Student: The target is 6-carboxy-5,6,7,8-tetrahydropterin synthase, with this sequence: MYKITKEFHFSASHQLLGLGEDHPCSRFHGHNYVVEVELASDELNTIGFVRDYNELKSLKAYIDDTLDHRHLNDVLGDDCVTAERLAKHLFDWCKVEWPETMAVRVRETPKTCAEYRPLVYVPVEARR

The starting minibinder is: QSARERFVESATAFLDGDGDFEDLTPEERREEDQEGFDRFYEAFRRGDVAAARAVLARLERLQ

This is the structural model for those sequences.
């Protein structure tokens, strides 16, 4: 299986509402998010790619137009936008665009990482 | 460094992509002029980064 990854960056704020006003995470927080998208395939295209990195520009455009310098609670309509939920949101977006999408990773800090990687059911295939 | 100065410094770095940002604590908010800080959040939440920066500049100049 061949794998490629690409990294994206944006700045955004969030609050984890519903934890009580005394909880530190209930305060407005801003992070410099790092997003990593993982694509994988058993086969390469005619020029030897899983997918051309240039095609991932549409994710950059989505991030720049929708998430960058925004309050994620408002943009996603979610009172509790954790790194885990953001990773799933971005995974779902990528999976529609690229069937090879295997995982999305989100970092709020250099030392922490949340990954969404669905369990993959691979049916017994009739190989020809 | 005052709570206001720390807020302006960290919020500016956050907008520039150079660091994390966290709101004033409840205790700090009780001791500060709330209107100026609320204007920052209102501008940022509507997506107006230029207005948010202008609020930080005003907060810096007032004290």
């Amino acid at each position: 299986m061949y794998k490629i990854t690409k990294e994206f960056h944006f700045s955004a704020s969030h609050q984890l509402l519903g934890l009580g006003e005394d909880h530190p995470c209930s305060r407005f927080h801003g992070h410099n998010y790092v997003v990593e998208v993982e694509l994988a395939s058993d086969e390469l295209n005619t020029i030897g790619f899983v997918r051309d990195y240039n095609e991932l520009k549409s994710l950059k455009a989505y991030i720049d137009d929708t998430l960058d310098h925004r309050h994620l609670n408002d943009v996603l309509g979610d009172d509790c936008v954790t790194a885990e939920r953001l990773a799933k949101h971005l995974f779902d977006w990528c999976k529609v665009e690229w069937p090879e999408t295997m995982a999305v990773r989100v970092r709020e800090t250099p030392k922490t990482c949340a990954e969404y990687r669905p369990l993959v059911y691979v049916p017994v295939e009739a190989r020809r | 460094q005052s709570a206001r100065e720390r807020f302006v410094e960290s919020a500016t770095a956050f907008l520039d992509g150079d660091g994390d940002f966290e709101d004033l604590t409840p205790e700090e908010r009780r001791e500060e002029d709330q209107e100026g800080f609320d204007r920052f959040y209102e501008a940022f939440r509507r997506g107006d980064v230029a207005a948010a920066r202008a609020v930080l500049a005003r907060l810096e100049r007032l004290q």

All structures and binding effects here are computed predictions, not laboratory measurements.

The first candidate is L15→Y + G17→Q. The binder's L15 backbone hydrogen-bonds to target H69, and its G17 grazes target S11 and N32. Does predicted binding improve on the start?

Tutor: No, predicted binding declines, so the start remains the running best. No reliable complex emerges, which leaves the cause open.

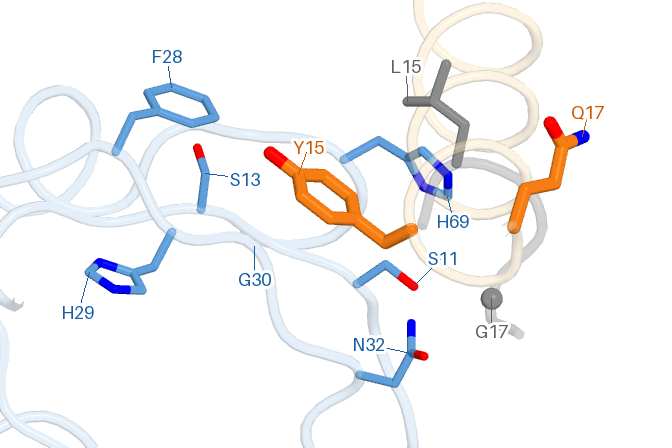
L15→Y + G17→Q near target S11, N32 and H69, with old side chains gray, new ones orange and target residues blue. These views use one predicted model apiece and draw its polar contacts as dashes; some don't hold up in repeat predictions, and the text doesn't count them.

Student: Binder A3 has no lasting contact, while V49 rests against target H69. How does modelled binding shift, if at all, with A3→P + V49→Q?

Tutor: It shifts upward in the prediction, making this the running best. Q49 still lies against target H69. A polar amide may suit that histidine better than valine does, though the proline could also contribute without touching the target.

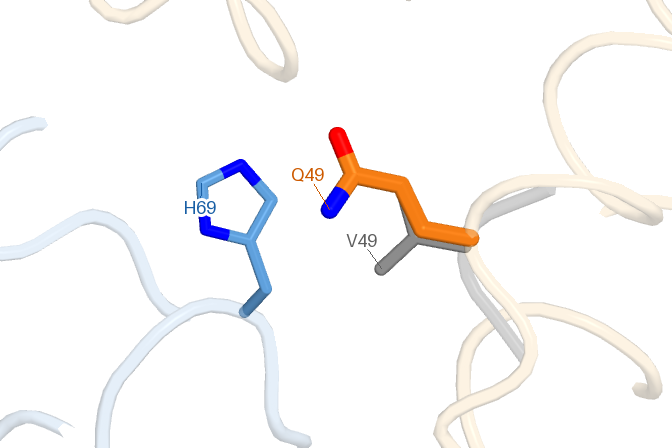
V49→Q beside target H69.

Student: Binder G17 brushes target S11 and N32. The binder's F21 and D23 both lean on target F28, and form backbone-to-backbone hydrogen bonds with target G30 and F28, respectively. Would G17→T + F21→Y + D23→I hurt the predicted grip?

Tutor: Yes, it is expected to weaken binding greatly, and is dropped. The binder cannot be placed with confidence. Threonine and isoleucine branch close to the backbone and might distort this loop.

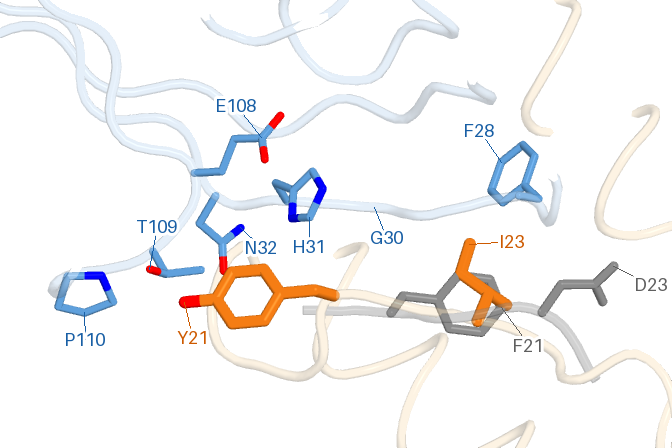
F21→Y + D23→I near target F28 and G30.

Student: Binder F14, in the first helix, nestles against target S11, A12, G30 and H31. Is F14→A predicted to bind worse than the running best?

Tutor: Yes, far worse in the model, so F14 stays. No convincing pose remains. Alanine's methyl group probably cannot cover the strand surface that the ring occupies.

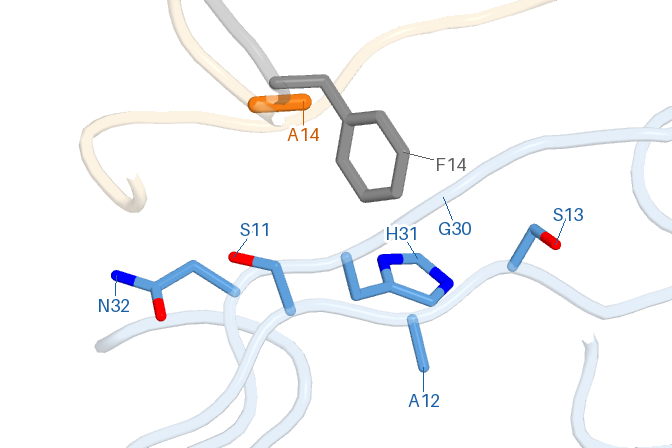
F14→A among target S11, A12, G30 and H31.

Student: Besides that F14 patch and L15's bond to target H69, the binder has E22, which forms a salt bridge with target R27 and touches and hydrogen-bonds to target H29. If F14→Q + L15→Q + E22→Q were the only difference, would predicted binding remain the same?

Tutor: No, it is predicted to fall sharply, and the running best stands. The placement is uncertain, but judging by F14→A, losing the ring could be enough.

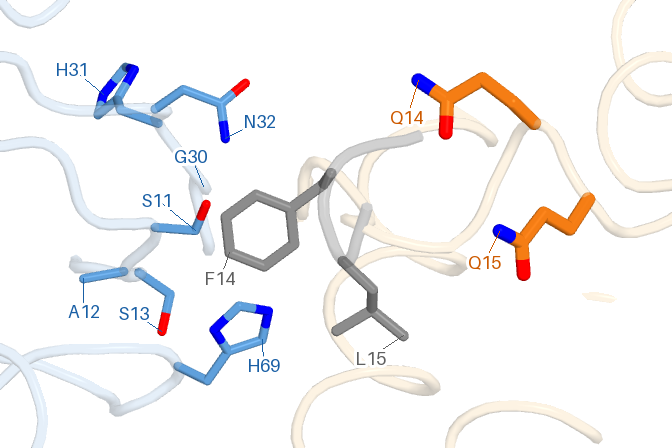
F14→Q + L15→Q near target A12, H31 and H69.

Student: Binder F21 sits against target F28 and pairs with the backbone of target G30. Does F21→L improve computed binding?

Tutor: No, computed binding declines, so F21 is kept. Leucine preserves both interactions, so the contacts alone don't explain the loss. Perhaps phenylalanine's flat ring fits target F28 better.

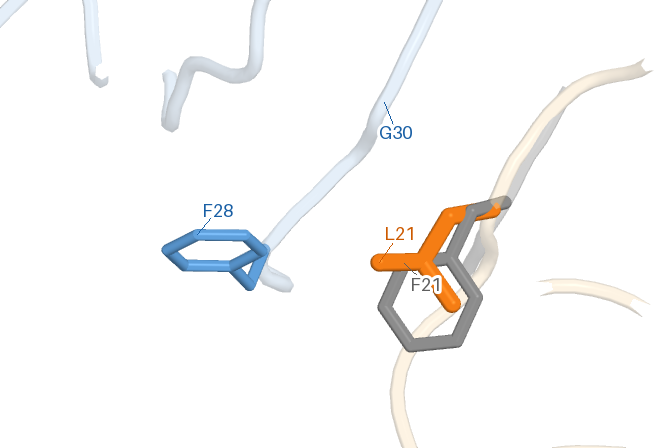
F21→L beside target F28 and G30.

Student: The binder's F21, E22 and D23 run along target R27 through G30, supplying the salt bridge and backbone pairing. How does predicted binding shift with F21→I + E22→N + D23→N?

Tutor: The prediction shifts downward, and the candidate is set aside. Without a dependable pose, I can only suspect the missing ring, as with leucine, or a change in loop shape.

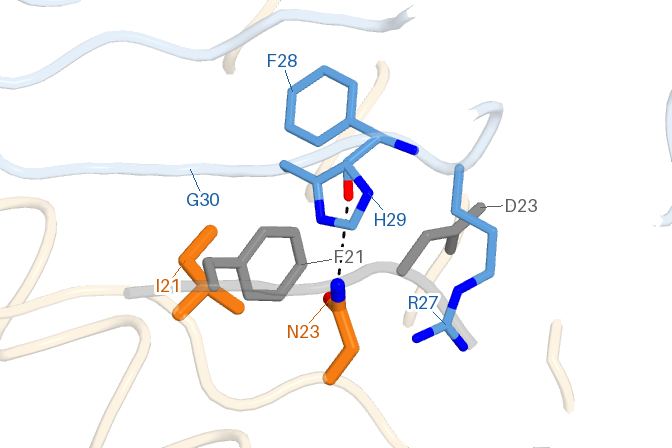
F21→I + D23→N along target R27, F28, H29 and G30.

Student: Binder L15 bonds to target H69, G17 skims target S11 and N32, and D20 lies against target H31. Would L15→Y + G17→A + D20→S hurt the modelled grip?

Tutor: Yes, modelled binding weakens, and nothing is carried forward. There is no clear pose. As in the first candidate, tyrosine arrives at 15 and flexible glycine leaves 17, so either may be unwelcome.

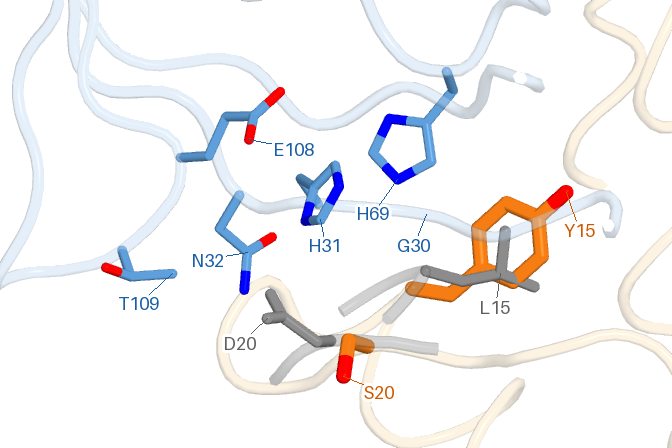
L15→Y + D20→S near target H31, N32 and H69.

Student: Binder E22 engages target R27 and H29. In the binder's third helix, Y41 meets target F28, and F44 meets target F28, H69 and R70. Is E22→Q + Y41→F + F44→M predicted to bind worse than the running best?

Tutor: No, it is predicted to bind better, and this becomes the running best. Q22 hydrogen-bonds to target R27 and the backbone of target P24, while lying against target R27 and H29. F41 and M44 both touch target F28. Binder D20 gains a hydrogen bond to target H31, and F21 reaches target S13 and H29. The salt bridge seems dispensable and the loop may sit better, but no single mutation can take the credit.

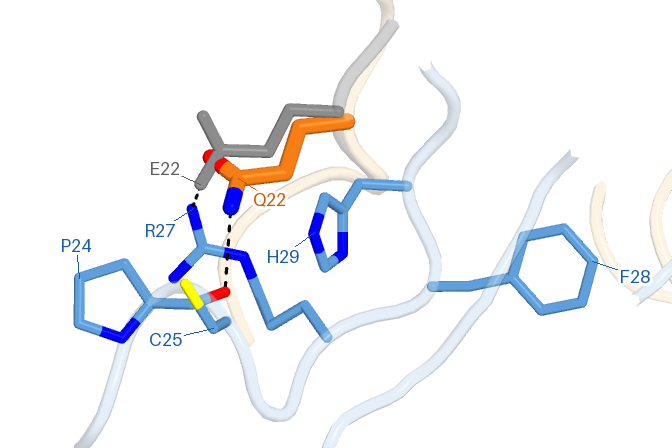
E22→Q near target P24, R27 and H29.

Student: The binder's L24, in the loop, and P26, in the second helix, only graze target R27. Its R45, in the third helix, lies against target H71 and forms a salt bridge with target D74. With L24→E + P26→Y + R45→N as the only difference, would predicted binding stay the same?

Tutor: No, predicted binding decreases steeply, so the running best is unchanged. No trustworthy pose is found. Asparagine is short and neutral and cannot replace arginine's salt bridge, which is one plausible cause. Losing the leucine and the rigid proline might also unsettle the loop.

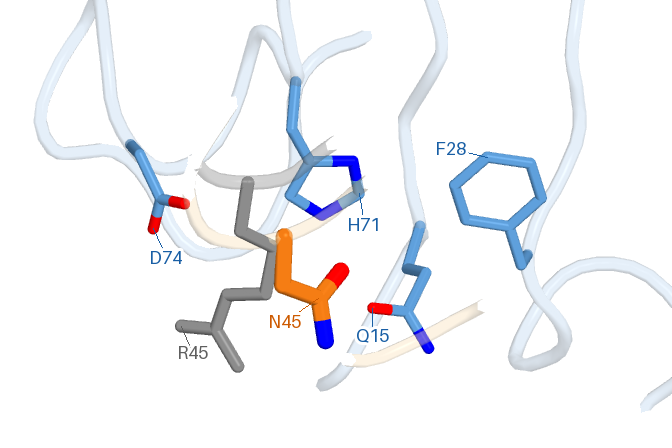
R45→N near target Q15, H71 and D74.

Student: Binder F41 now rests on target F28. Compared with the running best, does F41→I improve predicted binding?

Tutor: Yes, predicted binding improves, and the mutation is carried forward. I41 still meets target F28, although binder F21 loses packing against target S13, H29 and G30. The contacts don't explain the gain, but a compact hydrophobic side chain may fit more comfortably here.

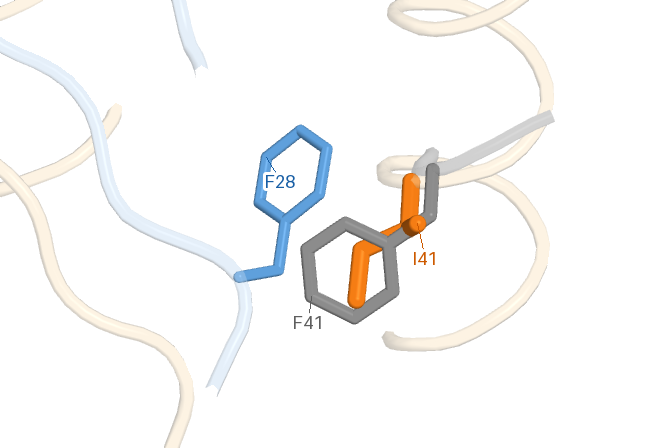
F41→I beside target F28.

Student: Binder D23 lies against target F28, and makes backbone hydrogen bonds to target R27 and F28. Nearby, binder T25 just brushes target R27, while R61, in the fourth helix, has no consistent contact. How does modelled binding shift, if at all, with D23→G + T25→S + R61→A?

Tutor: It shifts downward in the model, and the candidate is dropped. G23 still pairs with the backbone of target F28, but loses its packing there and the bond to target R27. S25 and A61 behave much like the residues they replace. That makes the glycine the likeliest cause, since it removes a side chain and may loosen the loop.

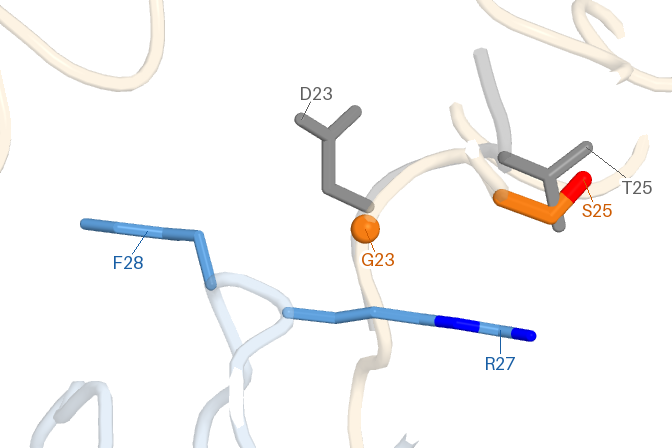
D23→G + T25→S near target R27 and F28.

Student: Binder F21 and D23 both press on target F28, with their backbones bonded along the target's R27 to G30 stretch. Would F21→L + D23→G hurt the predicted grip?

Tutor: Yes, it is expected to weaken binding severely, so neither mutation is kept. Both backbone pairings survive, and L21 touches target F28 and G30. However, G23 again gives up its packing and its bond to target R27, and binder Q22 no longer lies against target R27 and H29. Backbone pairing alone seems insufficient, and the side chains flanking Q22 probably help hold it in place.

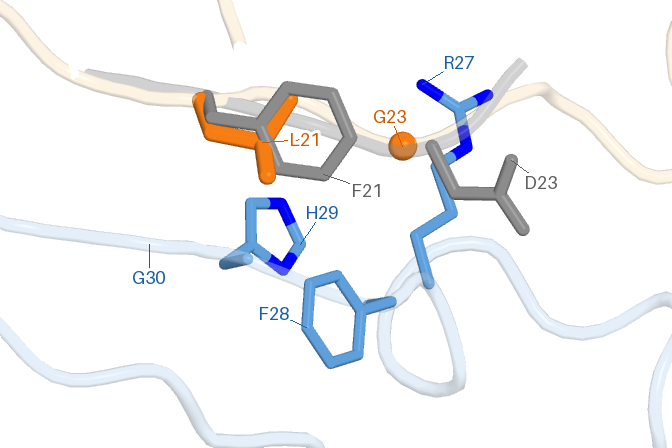
F21→L + D23→G along target R27, F28, H29 and G30.

Student: In the binder's loop, D18 makes a backbone hydrogen bond to target N32, and in its fourth helix Q49 rests on target H69. Is D18→S + Q49→E expected to bind worse than the running best?

Tutor: Yes, much worse in the prediction, so D18 and Q49 stay. S18 only skims target N32, without the hydrogen bond, while E49 still touches target H69. Aspartate may help shape the turn that presents the backbone to N32, or a negative charge may be unwelcome at 49. This candidate cannot separate the two.

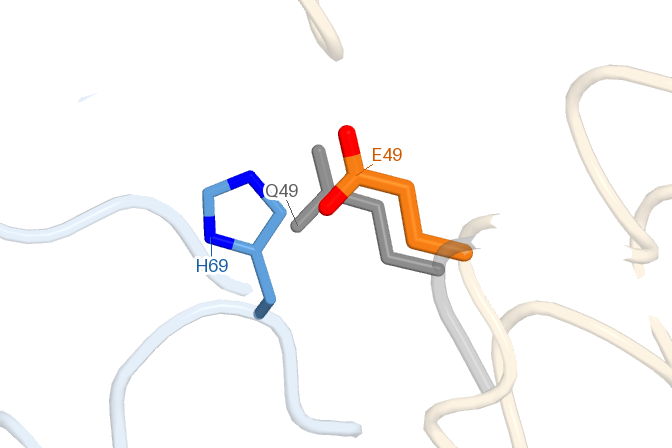
Q49→E beside target H69.

Student: Binder F14 covers target S11, A12, G30 and H31, and both it and D18 make backbone hydrogen bonds to target N32. If F14→Q + D18→E were the only difference, would computed binding remain the same?

Tutor: No, computed binding drops a long way, and the running best stands. The binder finds no settled position. As with the earlier replacements of F14, losing the hydrophobic ring is the main suspect, though the longer acid at 18 may add to the damage.

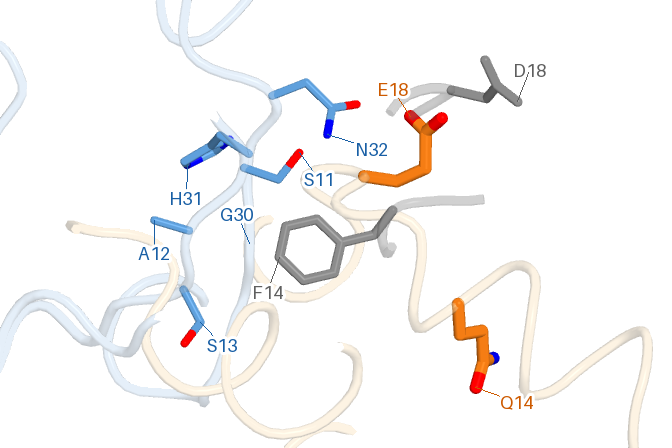
F14→Q + D18→E near target S11, A12, G30, H31 and N32.

Student: Binder D18 bonds to target N32, F21 leans on target F28, and Q22 engages target P24, R27 and H29. Does D18→Q + F21→S + Q22→W improve predicted binding?

Tutor: No, predicted binding declines greatly, and all three mutations are discarded. The complex is too uncertain to read contacts from. Small, polar serine is probably a poor substitute for the ring at 21, and bulky tryptophan might crowd the loop.

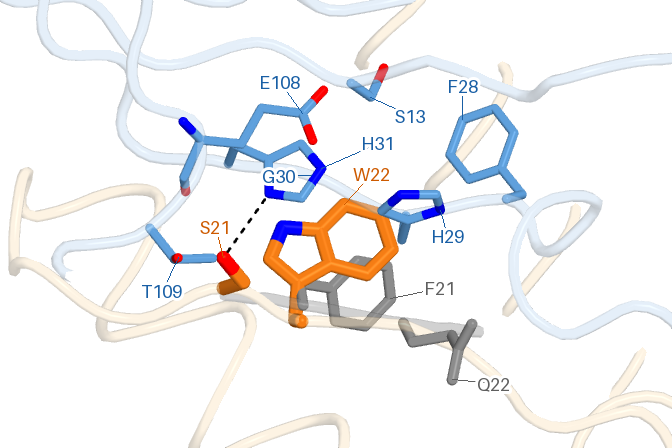
F21→S + Q22→W near target F28, H29 and G30.

Student: Binder F21 and D23 hold the loop against target F28, while R45 reaches target H71 and D74. How does predicted binding shift, if at all, with F21→H + D23→N + R45→Y?

Tutor: The prediction shifts far downward, leaving the running best in place. There is no reliable pose to inspect. Histidine keeps a ring at 21 but is more polar, and tyrosine cannot form the salt bridge to target D74, so two parts of the interface may suffer at once.

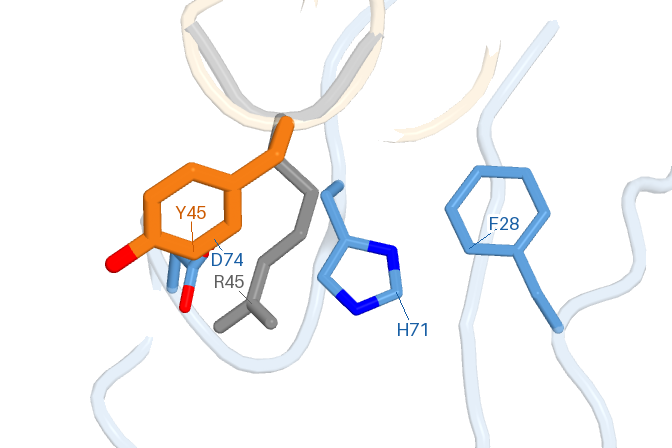
R45→Y near target F28, H71 and D74.

Student: The binder's F21, from the loop, and I41, from the third helix, both meet target F28. Would F21→S + I41→Y hurt the modelled grip?

Tutor: Yes, modelled binding weakens drastically, so F21 and I41 remain. The binder's placement is again in doubt. Serine would remove hydrophobic cover from target F28, and tyrosine restores a large ring where isoleucine is predicted to do better than phenylalanine. Both may contribute.

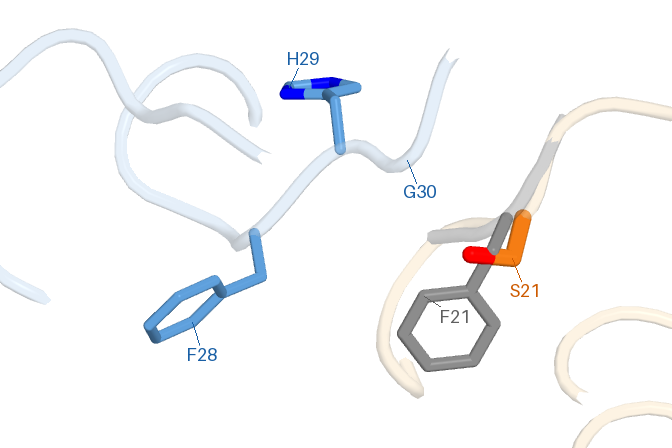
F21→S near target F28, H29 and G30.

Student: Binder Q22 hydrogen-bonds to target R27 and the backbone of target P24, and lies against target R27 and H29. Binder T25 grazes target R27, and F40, in the third helix, grazes target F28. Is Q22→M + T25→S + F40→V predicted to bind worse than the running best?

Tutor: No, it is predicted to bind better, and becomes the running best. M22 gives up those hydrogen bonds and nestles against target P24, R27 and H29. S25 still brushes target R27, and V40 has no lasting contact. Binder R45 gains a hydrogen bond to target Q15, while F14 loses its backbone bond to target N32 and D20 its packing on target H31. Flexible, nonpolar methionine may suit the proline ring and the arginine's carbon chain, though the three mutations cannot be credited separately.

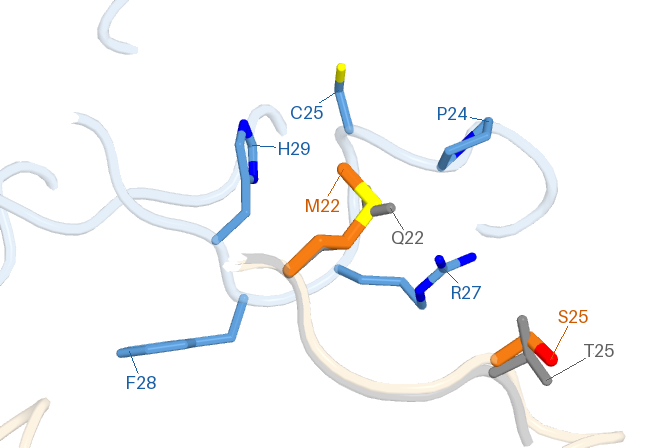
Q22→M + T25→S near target P24, R27 and H29.

Student: Which design comes out best overall?

Tutor: That last candidate, which is predicted to bind far better than the start and has a confidently modelled interface. Relative to the start, it carries A3→P + E22→M + T25→S + F40→V + Y41→I + F44→M + V49→Q.

Its sequence is: QSPRERFVESATAFLDGDGDFMDLSPEERREEDQEGFDRVIEAMRRGDQAAARAVLARLERLQ

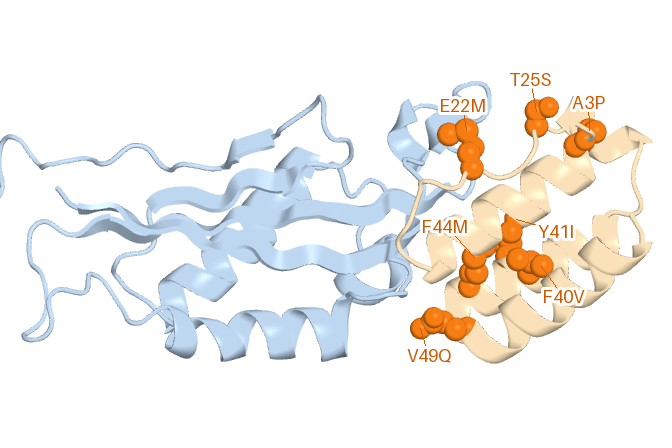
The whole final complex, with the target pale blue, the binder pale orange and the side chains that differ from the start as orange spheres.

Student: What does this target want from a binder?

Tutor: The predictions favor two phenylalanines on the binder: F14 over the target's strands at S11 to S13, G30 and H31, and F21 against target F28. A single mutation at either lowers predicted binding. They also favor a loop whose backbone pairs with target F28 and G30, with aspartate retained at binder position 23. Position 22 needs no negative charge, since glutamine and then methionine both appear in improved candidates.

Target F28 is the hub, and the binder's third helix meets it with nonaromatic hydrophobic side chains, I41 and M44. Only the isoleucine's benefit is shown in isolation. At the polar edge, the favored design keeps R45 against target Q15, H71 and D74, and neutral Q49 on target H69.

The predictions argue against small or polar residues at binder positions 14 and 21, leucine at 21, glycine at 23 and a large ring at 41. Replacing L15, G17, D18 or R45, or putting an acid at 49, also looks risky, though that evidence comes only from combined mutations.